A protein surface rich in carboxylates, amides and hydroxyls poses a chemical problem: water already suits it well, so a binder must make up for the hydrogen bonds it displaces. The site considered here, where helices meet a strand and loops, is such a surface. It belongs to a YopX protein domain-containing protein from Bacteroidota, and the binder is a nanobody. All structures and binding effects described here are computed, and none has been measured.

The target, possibly one domain of the protein: MKTQSVWMSYDLGIKGDYPGLYKWLDTNEAKECGNSVTYFKYKFSSDVMTELINDLQENIEFKNGDRVYAIFKHKNNDGKISTVGKFIIGNRKASPWEGYAPIDEDILDQ

The starting nanobody: DVQLVESGGGLVQPGGSLRLSCAASESGFFSKSAAWYRQGPGEQRELVAVIFSKGVISYADSVKGRFTISRDNAKNMVYLLMSNLRPEDTAVYYCNRKWQNPWGQGTQVTVSS

A model of the two together, with the target as the first chain:
């Protein structure tokens, strides 16, 4: 049996299906990690991303604009482990902090 | 509470085939997801195969190409066709939705020469 540690954030808006999400999280023994962030060990057969996405979609009524971001370790075909972070429901939006840092003007390396 | 009844297990030689069946007492129980699990002696229960509501199927690496999950929503049944069986497939097999309570008694599959 395979398990995968997953850190997951959710952005469902005020009318989101929190009852469905909270039931799913409790069923998966998730731990609270701050505002809208949770941790759980996910049990899967072979492809954690495919199974997690379909599992969430079966149990939670996602609306347009809802987003879920997941972070987990992925073992590639040669056995190396990398950290994967991606939106598994919805899409990345423009970052609200974009432009706050000064632009470095004197970079000469391409 | 829903009752889950697994059947179709038995003793079979390596290379043989078996077809497991599962009935749920509650209509529509398998309409979202249906899955097969197995548990060998002294081992934890492991997910063998799952079919999701959209028809997406996932198999454990150890059984890919040999096992086929299917369901019949009209009969509220889920099936596991096992072919080219190996001694390491020996276990009690359970059906359910993905990682849900309650569980049935299971059906024993024994692969032995």
């Amino acid at each position: 049996m395979k398990t995968q540690s997953v850190w997951m954030s959710y952005d469902l808006g005020i009318k989101g299906d929190y009852p469905g999400l909270y039931k799913w999280l409790d069923t998966n023994e998730a731990k609270e990690c701050g505002n809208s962030v949770t941790y759980f060990k996910y049990k899967f057969s072979s492809d954690v991303m495919t199974e997690l996405i379909n599992d969430l979609q079966e149990n939670i009524e996602f609306k347009n604009g809802d987003r879920v971001y997941a972070i987990f370790k992925h073992k590639n075909n040669d056995g190396k482990i990398s950290t994967v972070g991606k939106f598994i429901i919805g899409n990345r939006k423009a970052s609200p902090w974009e432009g706050y840092a000064p632009i470095d003007e004197d970079i000469l390396d391409q | 509470d829903v009752q889950l009844v697994e059947s179709g297990g038995g003793l079979v030689q390596p290379g043989g085939s078996l077809r497991l069946s599962c009935a749920a007492s509650e209509s529509g129980f398998f309409s979202k997801s249906a899955a097969w699990y197995r548990q060998g002696p002294g081992e934890q229960r492991e997910l063998v195969a799952v079919i999701f509501s959209k028809g997406v199927i996932s198999y454990a690496d150890s059984v890919k190409g040999r096992f086929t999950i299917s369901r019949d929503n009209a009969k509220n049944m889920v099936y596991l066709l096992m072919s080219n069986l190996r001694p390491e497939d020996t276990a009690v097999y359970y059906c359910n939705r993905k990682w849900q309570n309650p569980w049935g008694q299971g059906t024993q599959v024994t692969v032995s020469s």

Numbering runs sequentially along each chain and follows no antibody scheme. Every edit is in the binder, and each variant is built on and compared with the running best, initially the starting nanobody, which has no reliable predicted placement on the target.

What does F52W+V56T+W99G do? The variant is inferior by the score. It enlarges a ring and adds a hydroxyl in CDR2, and removes a ring from CDR3. Neither design docks convincingly, so contacts cannot explain the difference, and the edits are dropped.

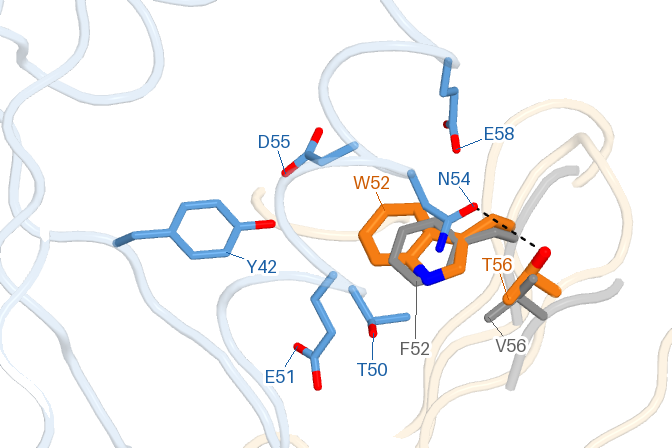
F52W and V56T near target Glu51, Asn54 and Asp55, with old side chains gray, new ones orange and target residues blue, as in all close-ups. Each close-up shows one of several predicted models, with close polar atoms joined by dashes; the discussion ignores those that don't recur across predictions.

How does Y59L, in CDR2, fare? It is predicted to boost binding and becomes the running best. A credible pose appears, with the backbone of binder Leu59 hydrogen-bonded to Ser46 in a target loop. Tyrosine has the same backbone, so leucine presumably helps indirectly, perhaps by letting this stretch settle against the loop.

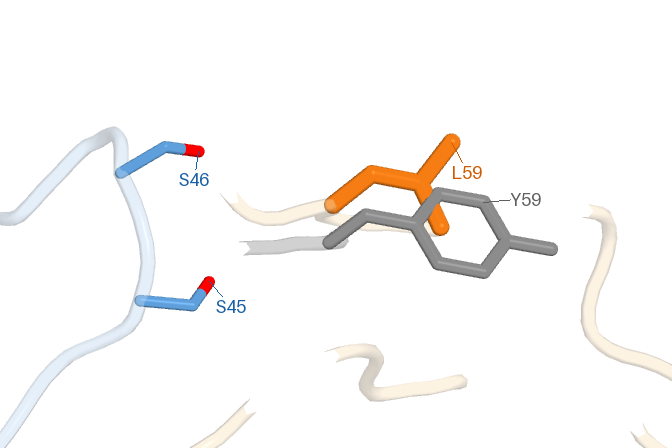
Y59L beside target Ser45 and Ser46.

What about L59F? Predicted affinity decreases, and leucine stays. The pose that includes the bond to target Ser46 becomes uncertain. Phenylalanine lacks tyrosine's hydroxyl, which suggests that the rigid ring itself is the difficulty.

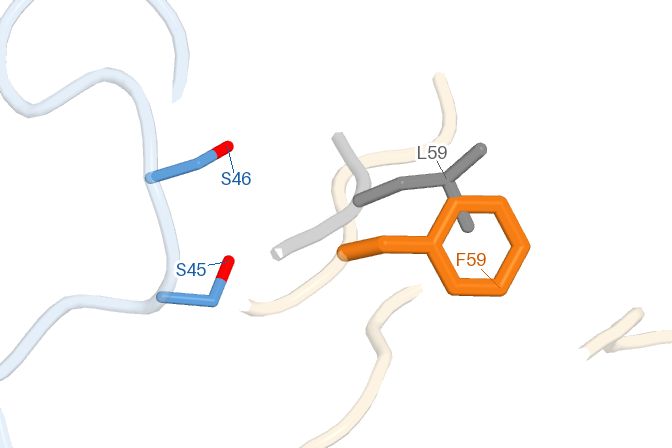
L59F beside target Ser45 and Ser46.

What follows from S33G+K54S+L59Y? The combination is predicted to be very damaging and is set aside. In the running best, binder Ser33 in CDR1 grazes target Glu58, and binder Lys54 in CDR2 grazes target Gln57. The variant trims both side chains, restores the ring at 59 and has no dependable pose. That ring is a plausible suspect, but the effects cannot be separated.

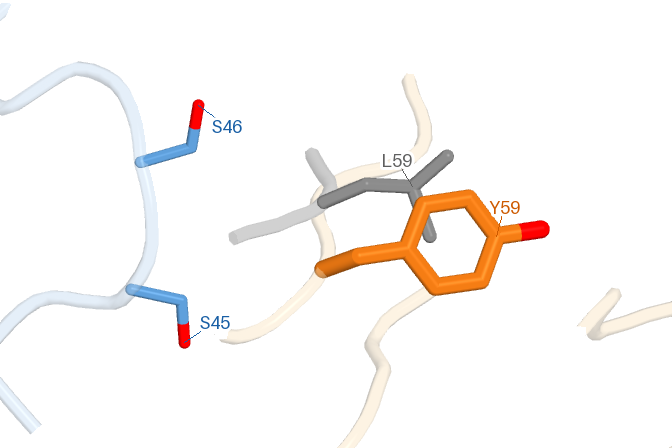
L59Y beside target Ser45 and Ser46.

How does F52Y compare? It is inferior by the score. Binder Phe52 lies against Glu51, Asn54, Asp55 and Glu58 of a target helix, whose polar side chains also offer short carbon stems for packing. With tyrosine the placement becomes doubtful, possibly because the hydroxyl finds no comfortable position among them.

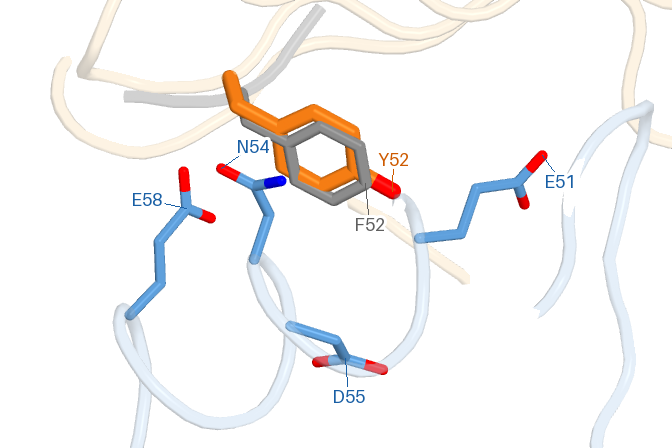
F52Y with target Glu51, Asn54, Asp55 and Glu58.

What does an amide do here, in F52N? Predicted affinity decreases sharply, and no reliable pose remains. Asparagine could in principle hydrogen-bond to this helix, but it probably covers too little of the surface beneath the ring.

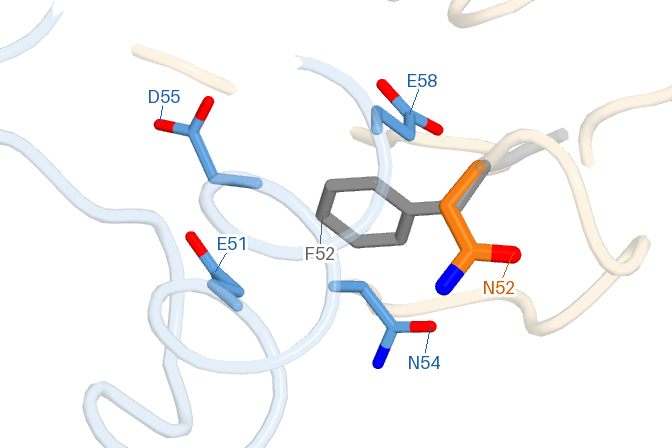
F52N overlaid on the earlier pose, with target Glu51, Asn54, Asp55 and Glu58.

And an aliphatic side chain, in F52L? This is predicted to diminish binding greatly, again leaving the docking unresolved. Leucine is hydrophobic but has no flat face, so hydrophobicity alone seems insufficient.

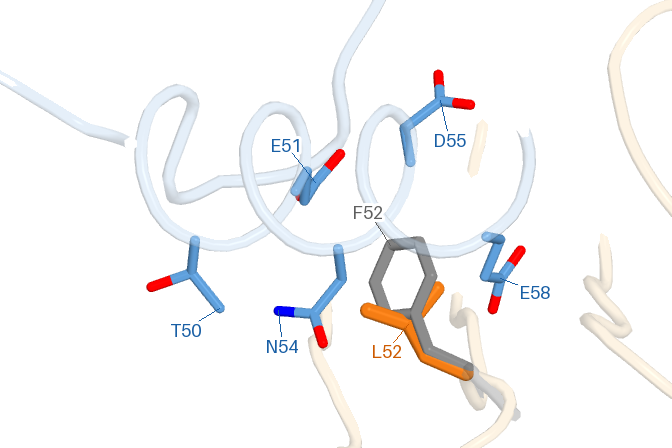
F52L overlaid on the earlier pose, with target Glu51, Asn54, Asp55 and Glu58.

What comes of F52S? The variant is far inferior by the score and cannot be placed with confidence. Serine is probably much too short to span the helix as the ring does. Phe52 is retained.

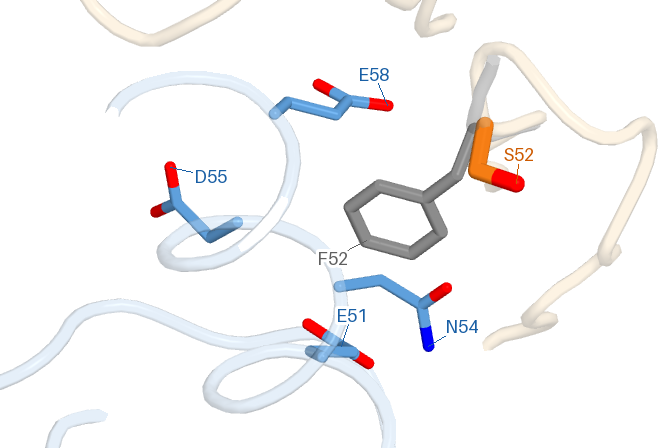
F52S overlaid on the earlier pose, with target Glu51, Asn54, Asp55 and Glu58.

How does K32Y, in CDR1, affect the design? It is predicted to diminish binding and is not kept. Binder Lys32 hydrogen-bonds to the backbone of target Glu58, near the helix's end, where exposed carbonyls generally welcome a positive donor. Tyrosine only brushes that residue. Binder Glu46, in the framework, gains packing against target Met1, apparently too little to compensate.

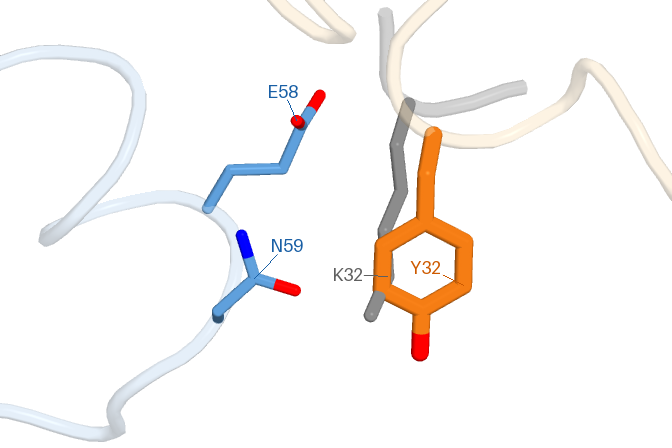
K32Y near target Glu58 and Asn59.

What happens with S53M+S58T+L59M, all in CDR2? Predicted affinity increases, and this becomes the running best. Binder Met53 keeps serine's backbone hydrogen bond and packing with target Glu58, while binder Met59 keeps the backbone bond to target Ser46. Binder Thr58 still bonds to target Ser45 and Glu51 and packs against the latter, though it lacks serine's bond to Ser46. These contacts do not explain the gain, and no single edit can be credited.

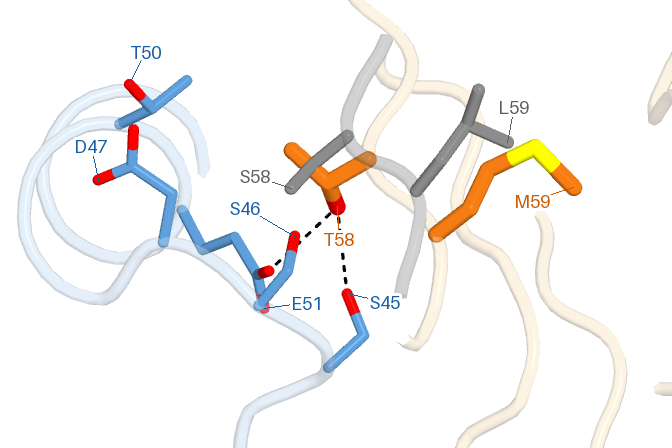
S58T and L59M with target Ser45, Ser46 and Glu51.

Where does S33V+F52I+K54H lead? It is predicted to be severely damaging and is discarded. In the running best, binder Ser33 now makes a backbone hydrogen bond to target Glu58, Phe52 covers the helix, and Lys54 lightly touches target Gln57. The variant has no trustworthy pose. Losing the ring could suffice, given the leucine result, but the other edits may contribute.

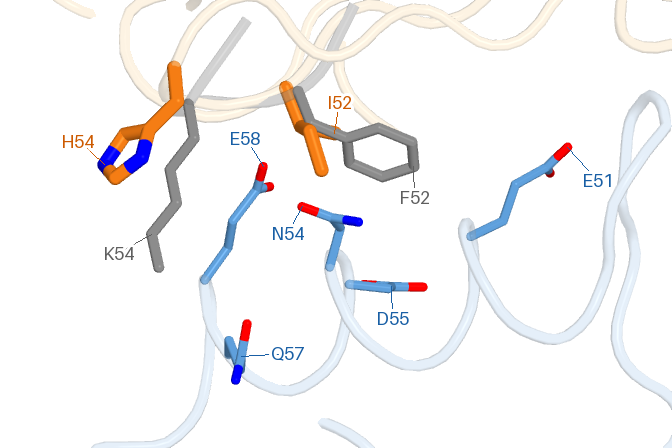
F52I and K54H overlaid on the earlier pose, with target Asn54, Gln57 and Glu58.

What does K32Y do on this new background? Predicted affinity decreases steeply. Binder Lys32 here both bonds to the backbone of target Glu58 and packs against that residue, whereas the tyrosine variant has no settled placement. The same edit costs more than before, perhaps because the pose now depends more on the lysine, which stays.

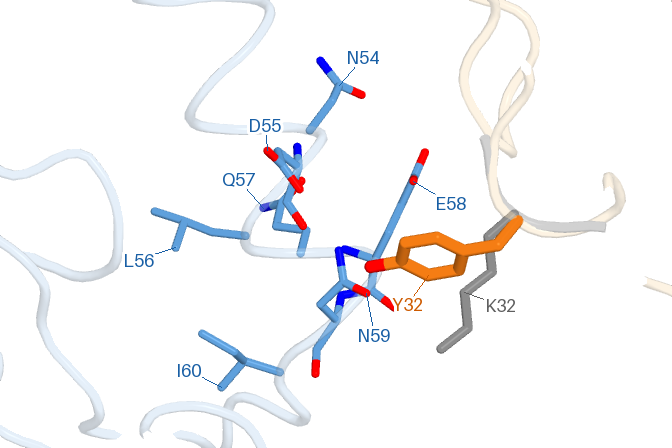
K32Y overlaid on the earlier pose, with target Gln57, Glu58 and Asn59.

What is the effect of S33R? The variant is markedly inferior by the score. Arginine might pair with target Glu58, yet the pose in which binder Ser33 bonds to that residue is no longer supported. A close backbone approach may leave little room for a long side chain.

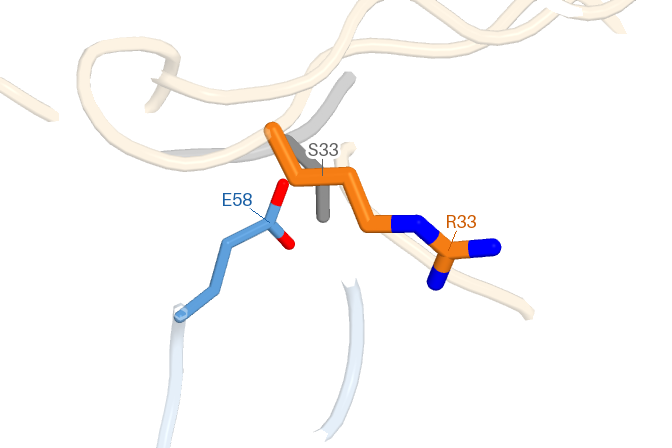
S33R beside target Glu58.

What about S33F? This is predicted to diminish binding strongly, with no convincing pose. A neutral ring fails as the charged chain does, pointing to bulk or the lost hydroxyl as the likely cause. Ser33 remains.

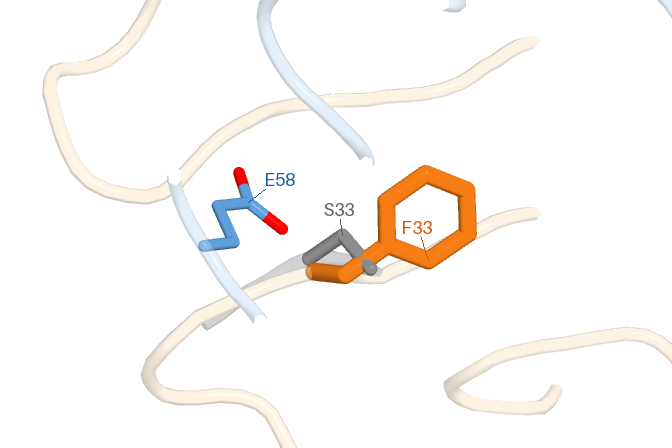
S33F overlaid on the earlier pose, beside target Glu58.

How does S33H+F52Q+K98R perform? It is predicted to be highly damaging and is dropped. Besides altering the binder's contacts with the helix at 33 and 52, it replaces Lys98 in CDR3. That lysine hydrogen-bonds to Tyr42 and the backbone of Lys43 on a target strand, and forms a salt bridge with target Asp55. The variant's docking is uncertain, and since other edits at 33 and 52 are costly alone, arginine's own effect is unknown.

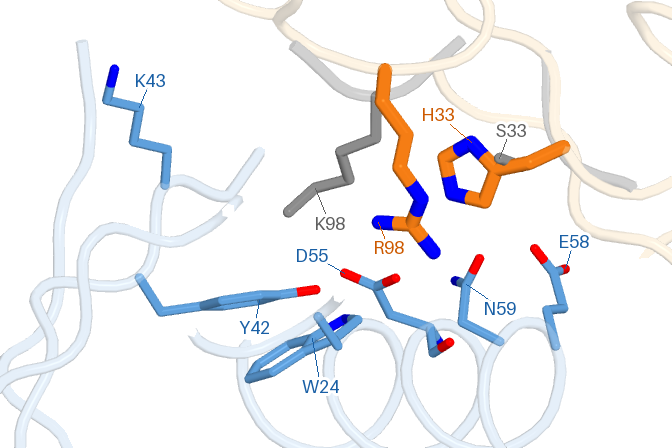
K98R and S33H overlaid on the earlier pose, with target Tyr42, Lys43, Asp55 and Glu58.

What does F52W do by itself? Predicted affinity decreases, so the edit is not kept. Tryptophan packs against the same helix residues as phenylalanine, but binder Thr58 loses its hydrogen bonds to target Ser45 and Glu51. The larger ring may nudge neighboring parts of CDR2 out of position.

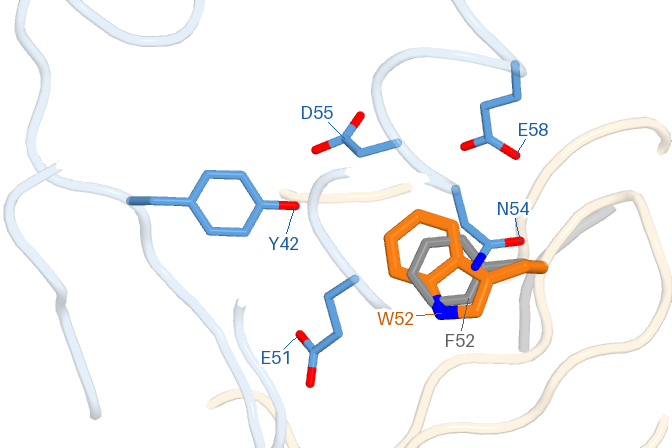
F52W with target Glu51, Asn54, Asp55 and Glu58.

How about F52T? By the score it is far inferior, and Phe52 stays. The packing across the helix gives way to an uncertain placement. Like the other nonaromatic replacements, threonine presumably offers too little flat surface.

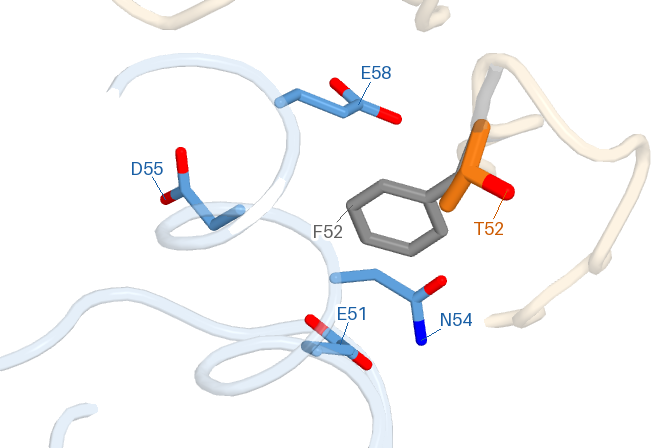
F52T overlaid on the earlier pose, with target Glu51, Asn54, Asp55 and Glu58.

What results from W99Q, in CDR3? It is predicted to be advantageous and is carried forward. Binder Trp99 packs against target Met1 and Lys43, whereas glutamine rests against target Thr27. The binder's framework now meets Met1, with Tyr37 packing against it and Arg45 making a backbone-to-backbone hydrogen bond. Meanwhile, binder Phe52 loses contact with target Glu58, and binder Asp61 loses a salt bridge to target Lys2. Removing the bulky ring may free the target's N-terminus to settle against the framework.

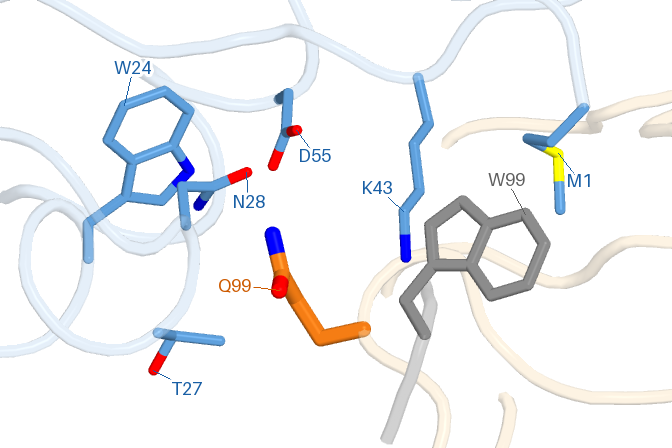
W99Q with target Met1, Thr27 and Lys43.

This variant is the overall best, carrying S53M+S58T+Y59M+W99Q relative to the start. It is far superior to the start by the score, although its predicted interface is only moderately confident.

Its sequence: DVQLVESGGGLVQPGGSLRLSCAASESGFFSKSAAWYRQGPGEQRELVAVIFMKGVITMADSVKGRFTISRDNAKNMVYLLMSNLRPEDTAVYYCNRKQQNPWGQGTQVTVSS

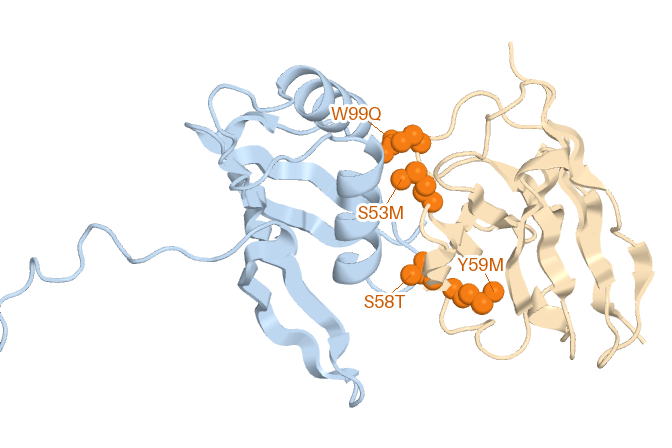
The final complex, with the target pale blue, the binder pale orange and side chains that differ from the start as orange spheres.

What does this target want from a binder? The predictions favor phenylalanine at binder position 52, lying across target Glu51, Asn54 and Asp55. Around target Glu58 they favor lysine at 32 and a small serine at 33, with the backbone at 53 adding a hydrogen bond. Beside the target loop, the favored designs have a small hydroxyl side chain at 58, bonding to target Ser45 and Glu51, and leucine or methionine at 59, whose backbone bonds to target Ser46.

In CDR3, glutamine is preferred to tryptophan at 99, and Lys98 holds the target strand in the model, though it is never varied alone. Binder Tyr37, Gln44, Arg45 and Leu47 extend the modelled interface to target Met1, Phe44 and Ser45, but are untested. The predictions argue against tyrosine at 32, bulk at 33, tyrosine or phenylalanine at 59, and enlarging or, above all, removing the ring at 52.